Side-chain changes in a nanobody modelled against an SMI1/KNR4 family protein

The target is an SMI1/KNR4 family protein from Streptococcus, possibly a single domain of it. Its site combines two loop regions with neighbouring helix and strand residues. Structures and binding changes alike are computed for each variant rather than measured.

Target sequence: MSKISDELKLISGLEATKGANDEQILKAQNKLTIKFSTDYIDYLREFGVVNFFGTEWQGLNGPEYLNVVKSTLEARETYPDFPVNMFILEDLGFDGILILLDTNGSVFEWQYGSCKKLYSNMSEYLKECVARKE

Starting nanobody: EVQLVESGGGLVQAGGSLRLSCVASGIILSSRIMAWYRQPPGNERDWVATIRGDRLDYADSVKGRFTVSRDNAKNTLYLQMNSLEPEDTATYYCWDFRSRIWGQGTLVTVSS

Modelled complex:
């Protein structure tokens, strides 16, 4: 199975911040009191945050609206039933839909208390994001 | 080849102001998402500000004191830093989201 960072590198016109180091990643996990999945750590180390085809994945070392720690803590504060063992990968900006990851790298759709598993890993979700290309 | 050259750093007293420049070559700055980062002595590089079209985003520690802008005719990114504090002491770098390169940086030292 390819690393998610290698799959992202194949995207034409990918935009990204600087990658996060291990200290920054550890600090983020401590603030959220969860462990990131292996794929998400690989992503953070390489890119921090990515932007492509109308897709913006949250991470580190970028603007605050794409900061995974800030966004996830705000969601926990806003929604009493927000899953404590998950964090935000993407805010779709539509009807309150958030794309979440758990500690195993499974991908979920969260909307107003409804939580539905979509994919078993980020690579499967990436295929959906790539399909957004015009 | 893409190059980013930062300048305008120096020694300034607390409460003072400084304007940093980042001159770009090999890219059209107005078509890019650009950012400023800073590296305090003995620390990692931290995000400071991002400009994307007309959208400006700032780290909480600099909001209201720093302003990012650009001059498209000069292909130059600016960081206006006001009300400087000793904690703003760092080497400042600009960053292009597409090419993902660093310039050499420009040192800002804020004395109390």

Numbering is sequential along each chain rather than by an antibody scheme. The target's site comprises loop residues Gly13 to Lys18, Asn21 and Asn61 to Tyr65, helical Glu46, Phe47 and Lys70, and strand residues Asn51 and Glu56. Each round mutates the binder's best design so far, the incumbent, and is judged against it.

The first round applies Thr50Val and Phe97Ile, and binding is predicted to go down. In CDR2, Thr50 only grazes target Pro63, while in CDR3, Phe97 lies against target Glu15, Ala16 and Thr17 and shares a backbone hydrogen bond with Ala16. The variant has no reliable placement, so neither the lost hydroxyl nor the lost ring can be singled out.

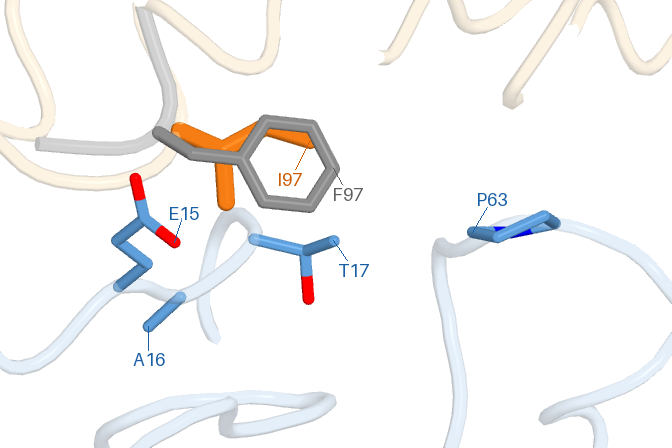
Phe97Ile overlaid on the earlier pose near target Glu15 to Thr17, with the old side chain gray, the new one orange and target residues blue. Each close-up shows one of several predicted models, with close polar atoms joined by dashes; the text follows the consensus of the predictions, so the two can differ.

Under Arg52Lys with Phe97Tyr, predicted binding is impaired. Arg52 in CDR2 forms a salt bridge with target Glu56. Lysine keeps the charge and tyrosine keeps the ring, yet no dependable pose emerges to show why this conservative pair fares worse.

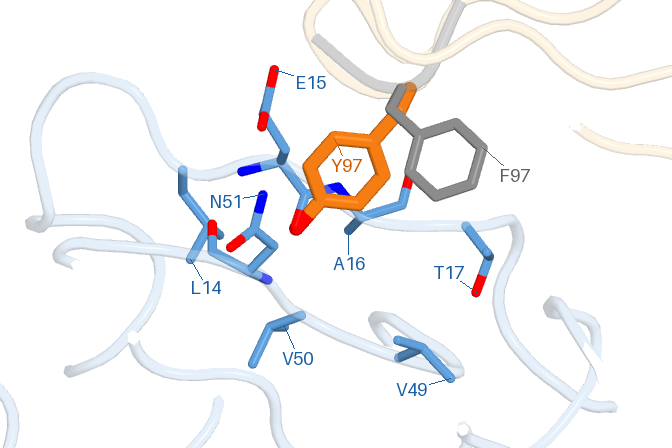
Phe97Tyr overlaid on the earlier pose near target Leu14 to Thr17 and Val49 to Asn51.

The Asp57Val variant's affinity is estimated to be lower than the incumbent's. Asp57 in CDR2 rests against target Pro63 and Tyr65. Although valine might seem suited to those rings, the complex becomes uncertain, perhaps because branching so near the backbone fits poorly.

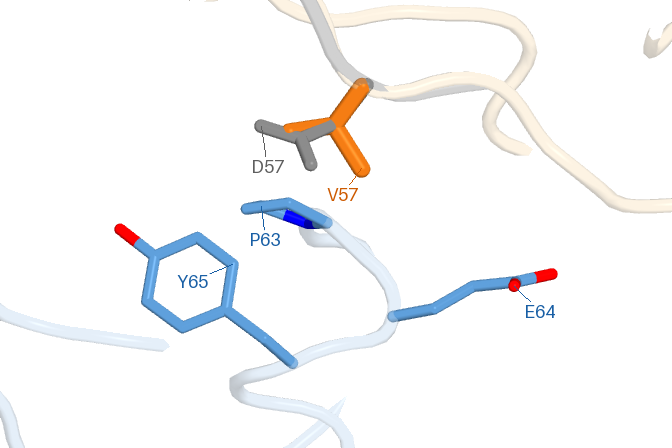
Asp57Val overlaid on the earlier pose beside target Pro63, Glu64 and Tyr65.

Carrying Trp95Gln and Phe97Tyr, the binder is expected to bind worse. Trp95 in CDR3 hydrogen-bonds to the backbone of target Ala16 and covers Thr17 and Lys18. Glutamine can donate such a bond but lacks the broad indole face. Its role cannot be separated from the tyrosine's, and the variant's position is unresolved.

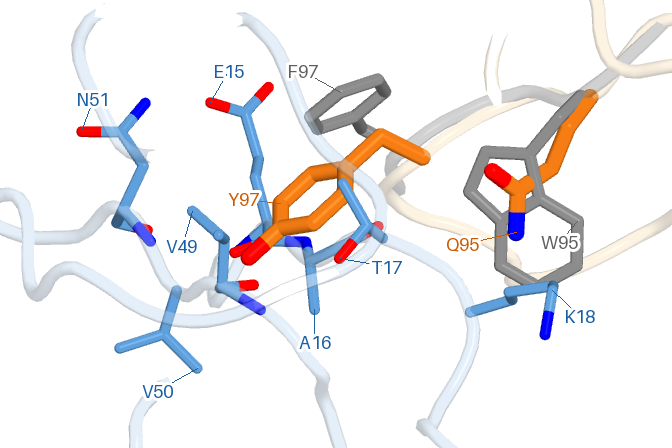
Trp95Gln and Phe97Tyr overlaid on the earlier pose near target Glu15 to Lys18.

If Arg55Lys and Asp57Gly are applied, modelled binding falls. Both original CDR2 residues lean on target Tyr65. Losing arginine's flat guanidinium and the whole aspartate side chain may leave that ring less covered, though no trustworthy pose confirms this.

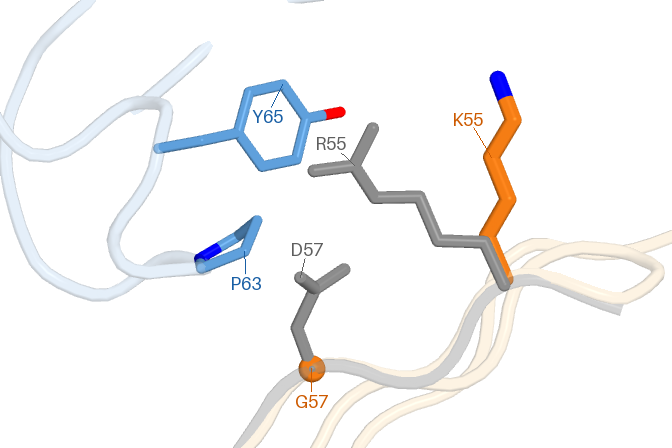
Arg55Lys and Asp57Gly overlaid on the earlier pose beside target Pro63 and Tyr65.

Predicted binding under Ile33Phe with Ala59His is improved. Ile33 in CDR1 brushes target Glu15 and Asn51, and phenylalanine extends this light contact to Pro63 and Tyr65. In CDR2, His59 stays as marginal to target Glu64 as alanine was. Binder Thr50 settles against Pro63, while Trp47 leaves target Asn61. The ring may fill spare room, but the credit belongs to the pair, which becomes the incumbent.

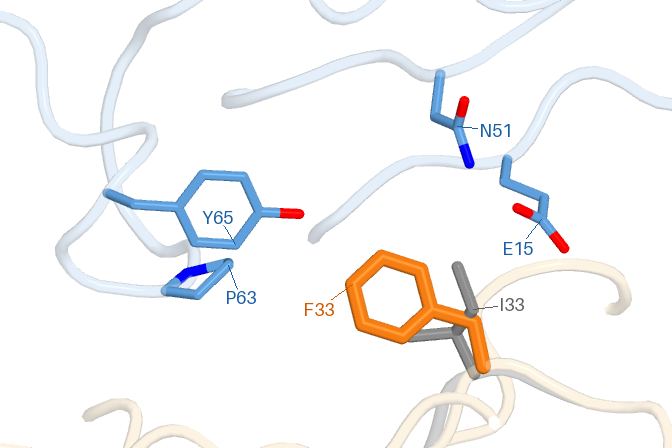
Ile33Phe among target Glu15, Asn51, Pro63 and Tyr65.

The Phe97Asp variant's affinity is estimated to be far lower than the new incumbent's. The phenylalanine's contacts with target Glu15 to Thr17 give way to an undetermined pose. A carboxylate beside Glu15 would plausibly be repelled, and would be costly to shield from water.

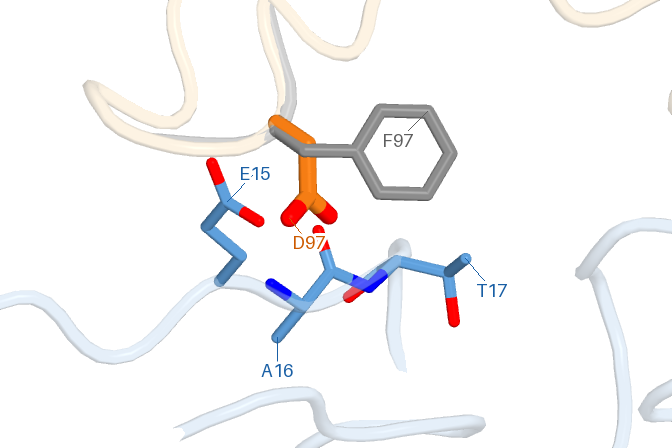
Phe97Asp overlaid on the earlier pose beside target Glu15, Ala16 and Thr17.

Carrying Arg52Lys and His59Arg, the binder is predicted to bind better, and both mutations are kept. Lys52 preserves the salt bridge to target Glu56, while Arg59 still only skims target Glu64. Added positive charge may suit this acidic surface, but the contacts do not explain the gain. Lys52 is evidently acceptable here, which casts suspicion on Phe97Tyr in the second round.

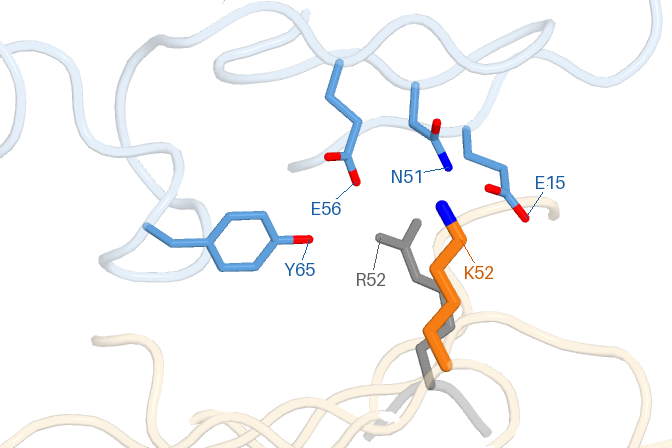
Arg52Lys near target Glu15, Asn51, Glu56 and Tyr65.

If Arg100Tyr is applied, computed binding drops sharply. Arg100 in CDR3 lies against target Ala16 and Phe47 and hydrogen-bonds to the backbones of Thr17 and Glu46. Tyrosine instead bonds to the Leu14 backbone and touches Glu15 and Ala16. It gives up the helix contacts and the positive charge near Glu46, which its new contacts apparently cannot replace.

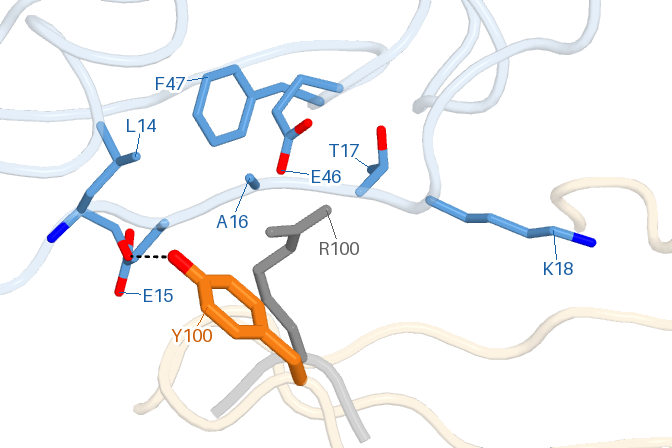
Arg100Tyr near target Leu14 to Lys18, Glu46 and Phe47.

Binding under Tyr58Lys is predicted to be impaired. Tyr58 in CDR2 hardly reaches target Glu64, and lysine makes no lasting contact with the target. So small a change in contacts leaves the loss unexplained, although the ring may support the nanobody's own structure.

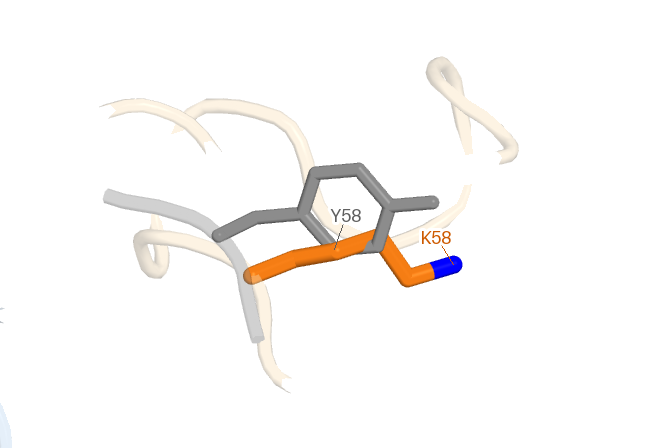
Tyr58Lys, with no target residue close enough to be drawn.

The Phe33His variant's estimated affinity is lower than the incumbent's. Phe33 by now rests against target Glu15, and histidine keeps that contact while adding a hydrogen bond to it. The bond may not repay the cost of removing water from a more polar ring.

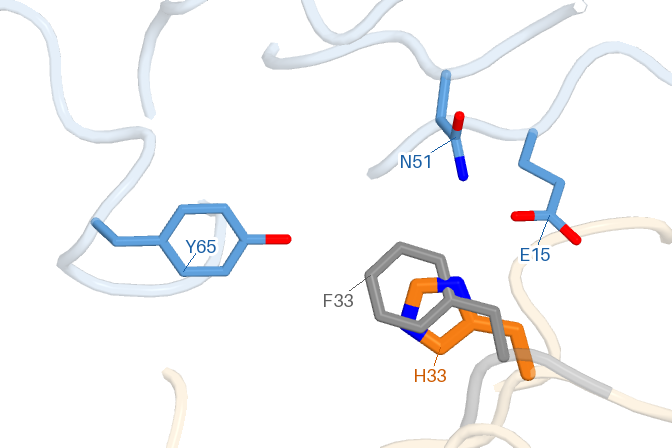
Phe33His beside target Glu15, Asn51 and Tyr65.

Carrying Thr50Ile and Arg100Leu, the binder is expected to bind far worse. Thr50 is only lightly engaged with target Pro63, whereas leucine cannot reproduce Arg100's side-chain hydrogen bonding near target Thr17 and Glu46. No credible pose results. This agrees with the effect of Arg100Tyr, although the bulkier Ile50 may contribute.

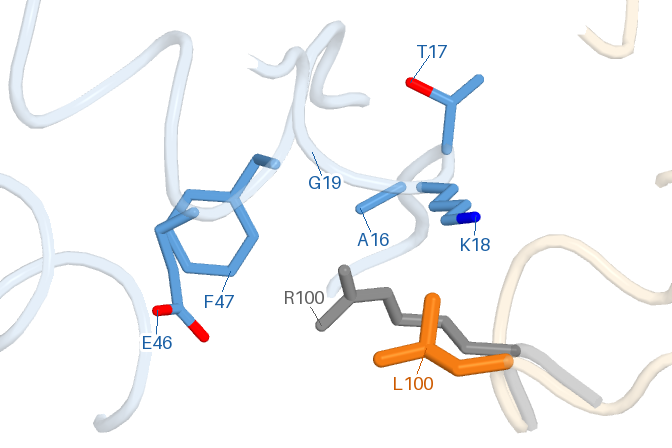
Arg100Leu overlaid on the earlier pose near target Ala16 to Gly19, Glu46 and Phe47.

If Phe97Ala is applied, predicted binding goes up, and this variant becomes the incumbent. Alanine gives up the ring's contacts with target Ala16, Thr17 and Pro63, but still touches Glu15 and keeps the backbone hydrogen bond to Ala16. Framework Tyr37 and Arg45 close onto target Lys18, with Tyr37 bonding to its backbone. Meanwhile, binder Asp60 loses its bonds to target Glu64 and Lys70, and Arg100 leaves Ala16. A small, neutral side chain may let the binder reseat, which the isoleucine, tyrosine and aspartate tried earlier might not permit.

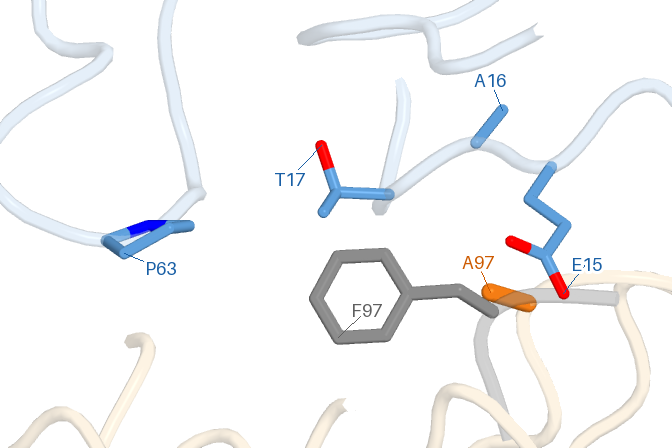
Phe97Ala beside target Glu15, Ala16, Thr17 and Pro63.

Modelled binding under Lys52Pro with Ala97Phe is greatly impaired. Proline forfeits Lys52's salt bridge to target Glu56 and hydrogen bond to Asn51. The restored Phe97 again covers target Ala16 and Thr17, but Tyr37 loses its bond to Lys18, and binder Arg98 its salt bridge to Glu15. Binder Arg55 picks up Glu56, seemingly without compensating. Reversing the previous gain probably costs something, so proline cannot take all the blame.

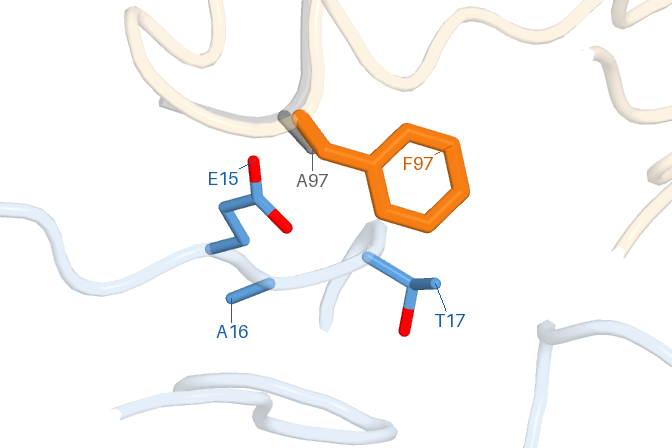
Ala97Phe beside target Glu15, Ala16 and Thr17.

The affinity of the variant with Arg55Asn and Asp57Phe is estimated to be close to the incumbent's, and it is not adopted. Asn55 lets go of target Tyr65, while Phe57 meets Pro63 and Tyr65 as aspartate did. Binder Lys63 gains a salt bridge to target Glu64 and Arg98 a bond to the Gly13 backbone, but Lys52 loses Asn51. Gains and losses may cancel, or both positions may tolerate these residues.

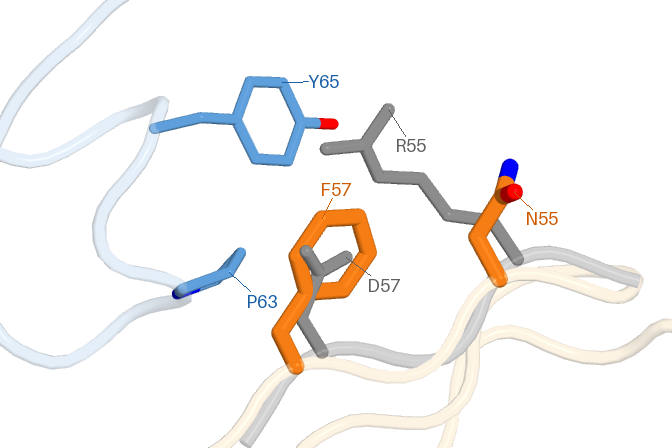
Arg55Asn and Asp57Phe beside target Pro63 and Tyr65.

Carrying Asp57Leu and Trp95Leu, the binder is predicted to bind far worse. Asp57 had rested against target Pro63 and Tyr65, and Trp95 against Ala16 and Thr17. Leucine cannot make the indole's hydrogen bond to the Ala16 backbone, and the variant cannot be placed with any assurance. Either mutation could be responsible.

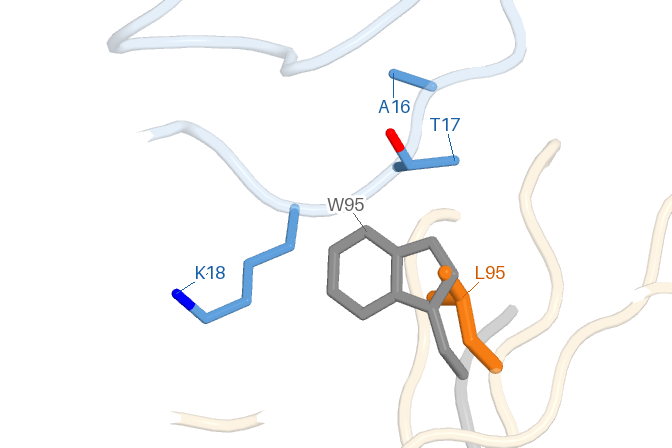
Trp95Leu overlaid on the earlier pose near target Ala16, Thr17 and Lys18.

The best design overall is therefore the incumbent from the Phe97Ala round, differing from the start by Ile33Phe, Arg52Lys, Ala59Arg and Phe97Ala. Its predicted binding is far better than the starting nanobody's, though its interface is modelled with only moderate confidence.

Final nanobody: EVQLVESGGGLVQAGGSLRLSCVASGIILSSRFMAWYRQPPGNERDWVATIKGDRLDYRDSVKGRFTVSRDNAKNTLYLQMNSLEPEDTATYYCWDARSRIWGQGTLVTVSS

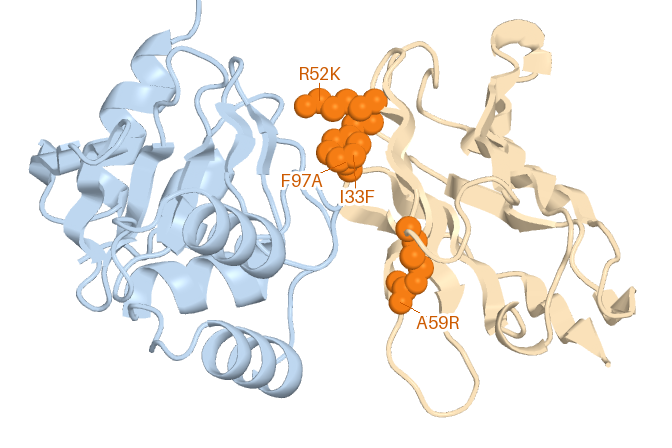
The final complex, with the target pale blue, the binder pale orange and side chains that differ from the start as orange spheres.

The predictions favor a binder that grips the target's Glu15 to Lys18 loop while pairing positive charges with nearby glutamates. In CDR3, this means a small, neutral residue at 97 that keeps the backbone bond to Ala16, Arg98 facing Glu15, and Arg100 reaching Glu46 and Phe47. Tryptophan appears preferable at 95, though it was never changed alone. Framework Tyr37, Arg45 and Trp102 surround target Lys18, while Trp47 covers Asn61 to Pro63.

Elsewhere in the binder, the predictions favor phenylalanine over histidine at 33, a cation at 52 for target Glu56, and tyrosine over lysine at 58. Arg59 accompanies a gain without an isolated role. Position 57, against target Pro63 and Tyr65, accepts aspartate, or phenylalanine alongside Asn55. The changes to avoid are an acid at 97, valine at 57 and loss of Arg100. Glycine or leucine at 57, proline at 52, tyrosine or isoleucine at 97 and aliphatic residues at 50 are also suspect, but only on the evidence of paired mutations.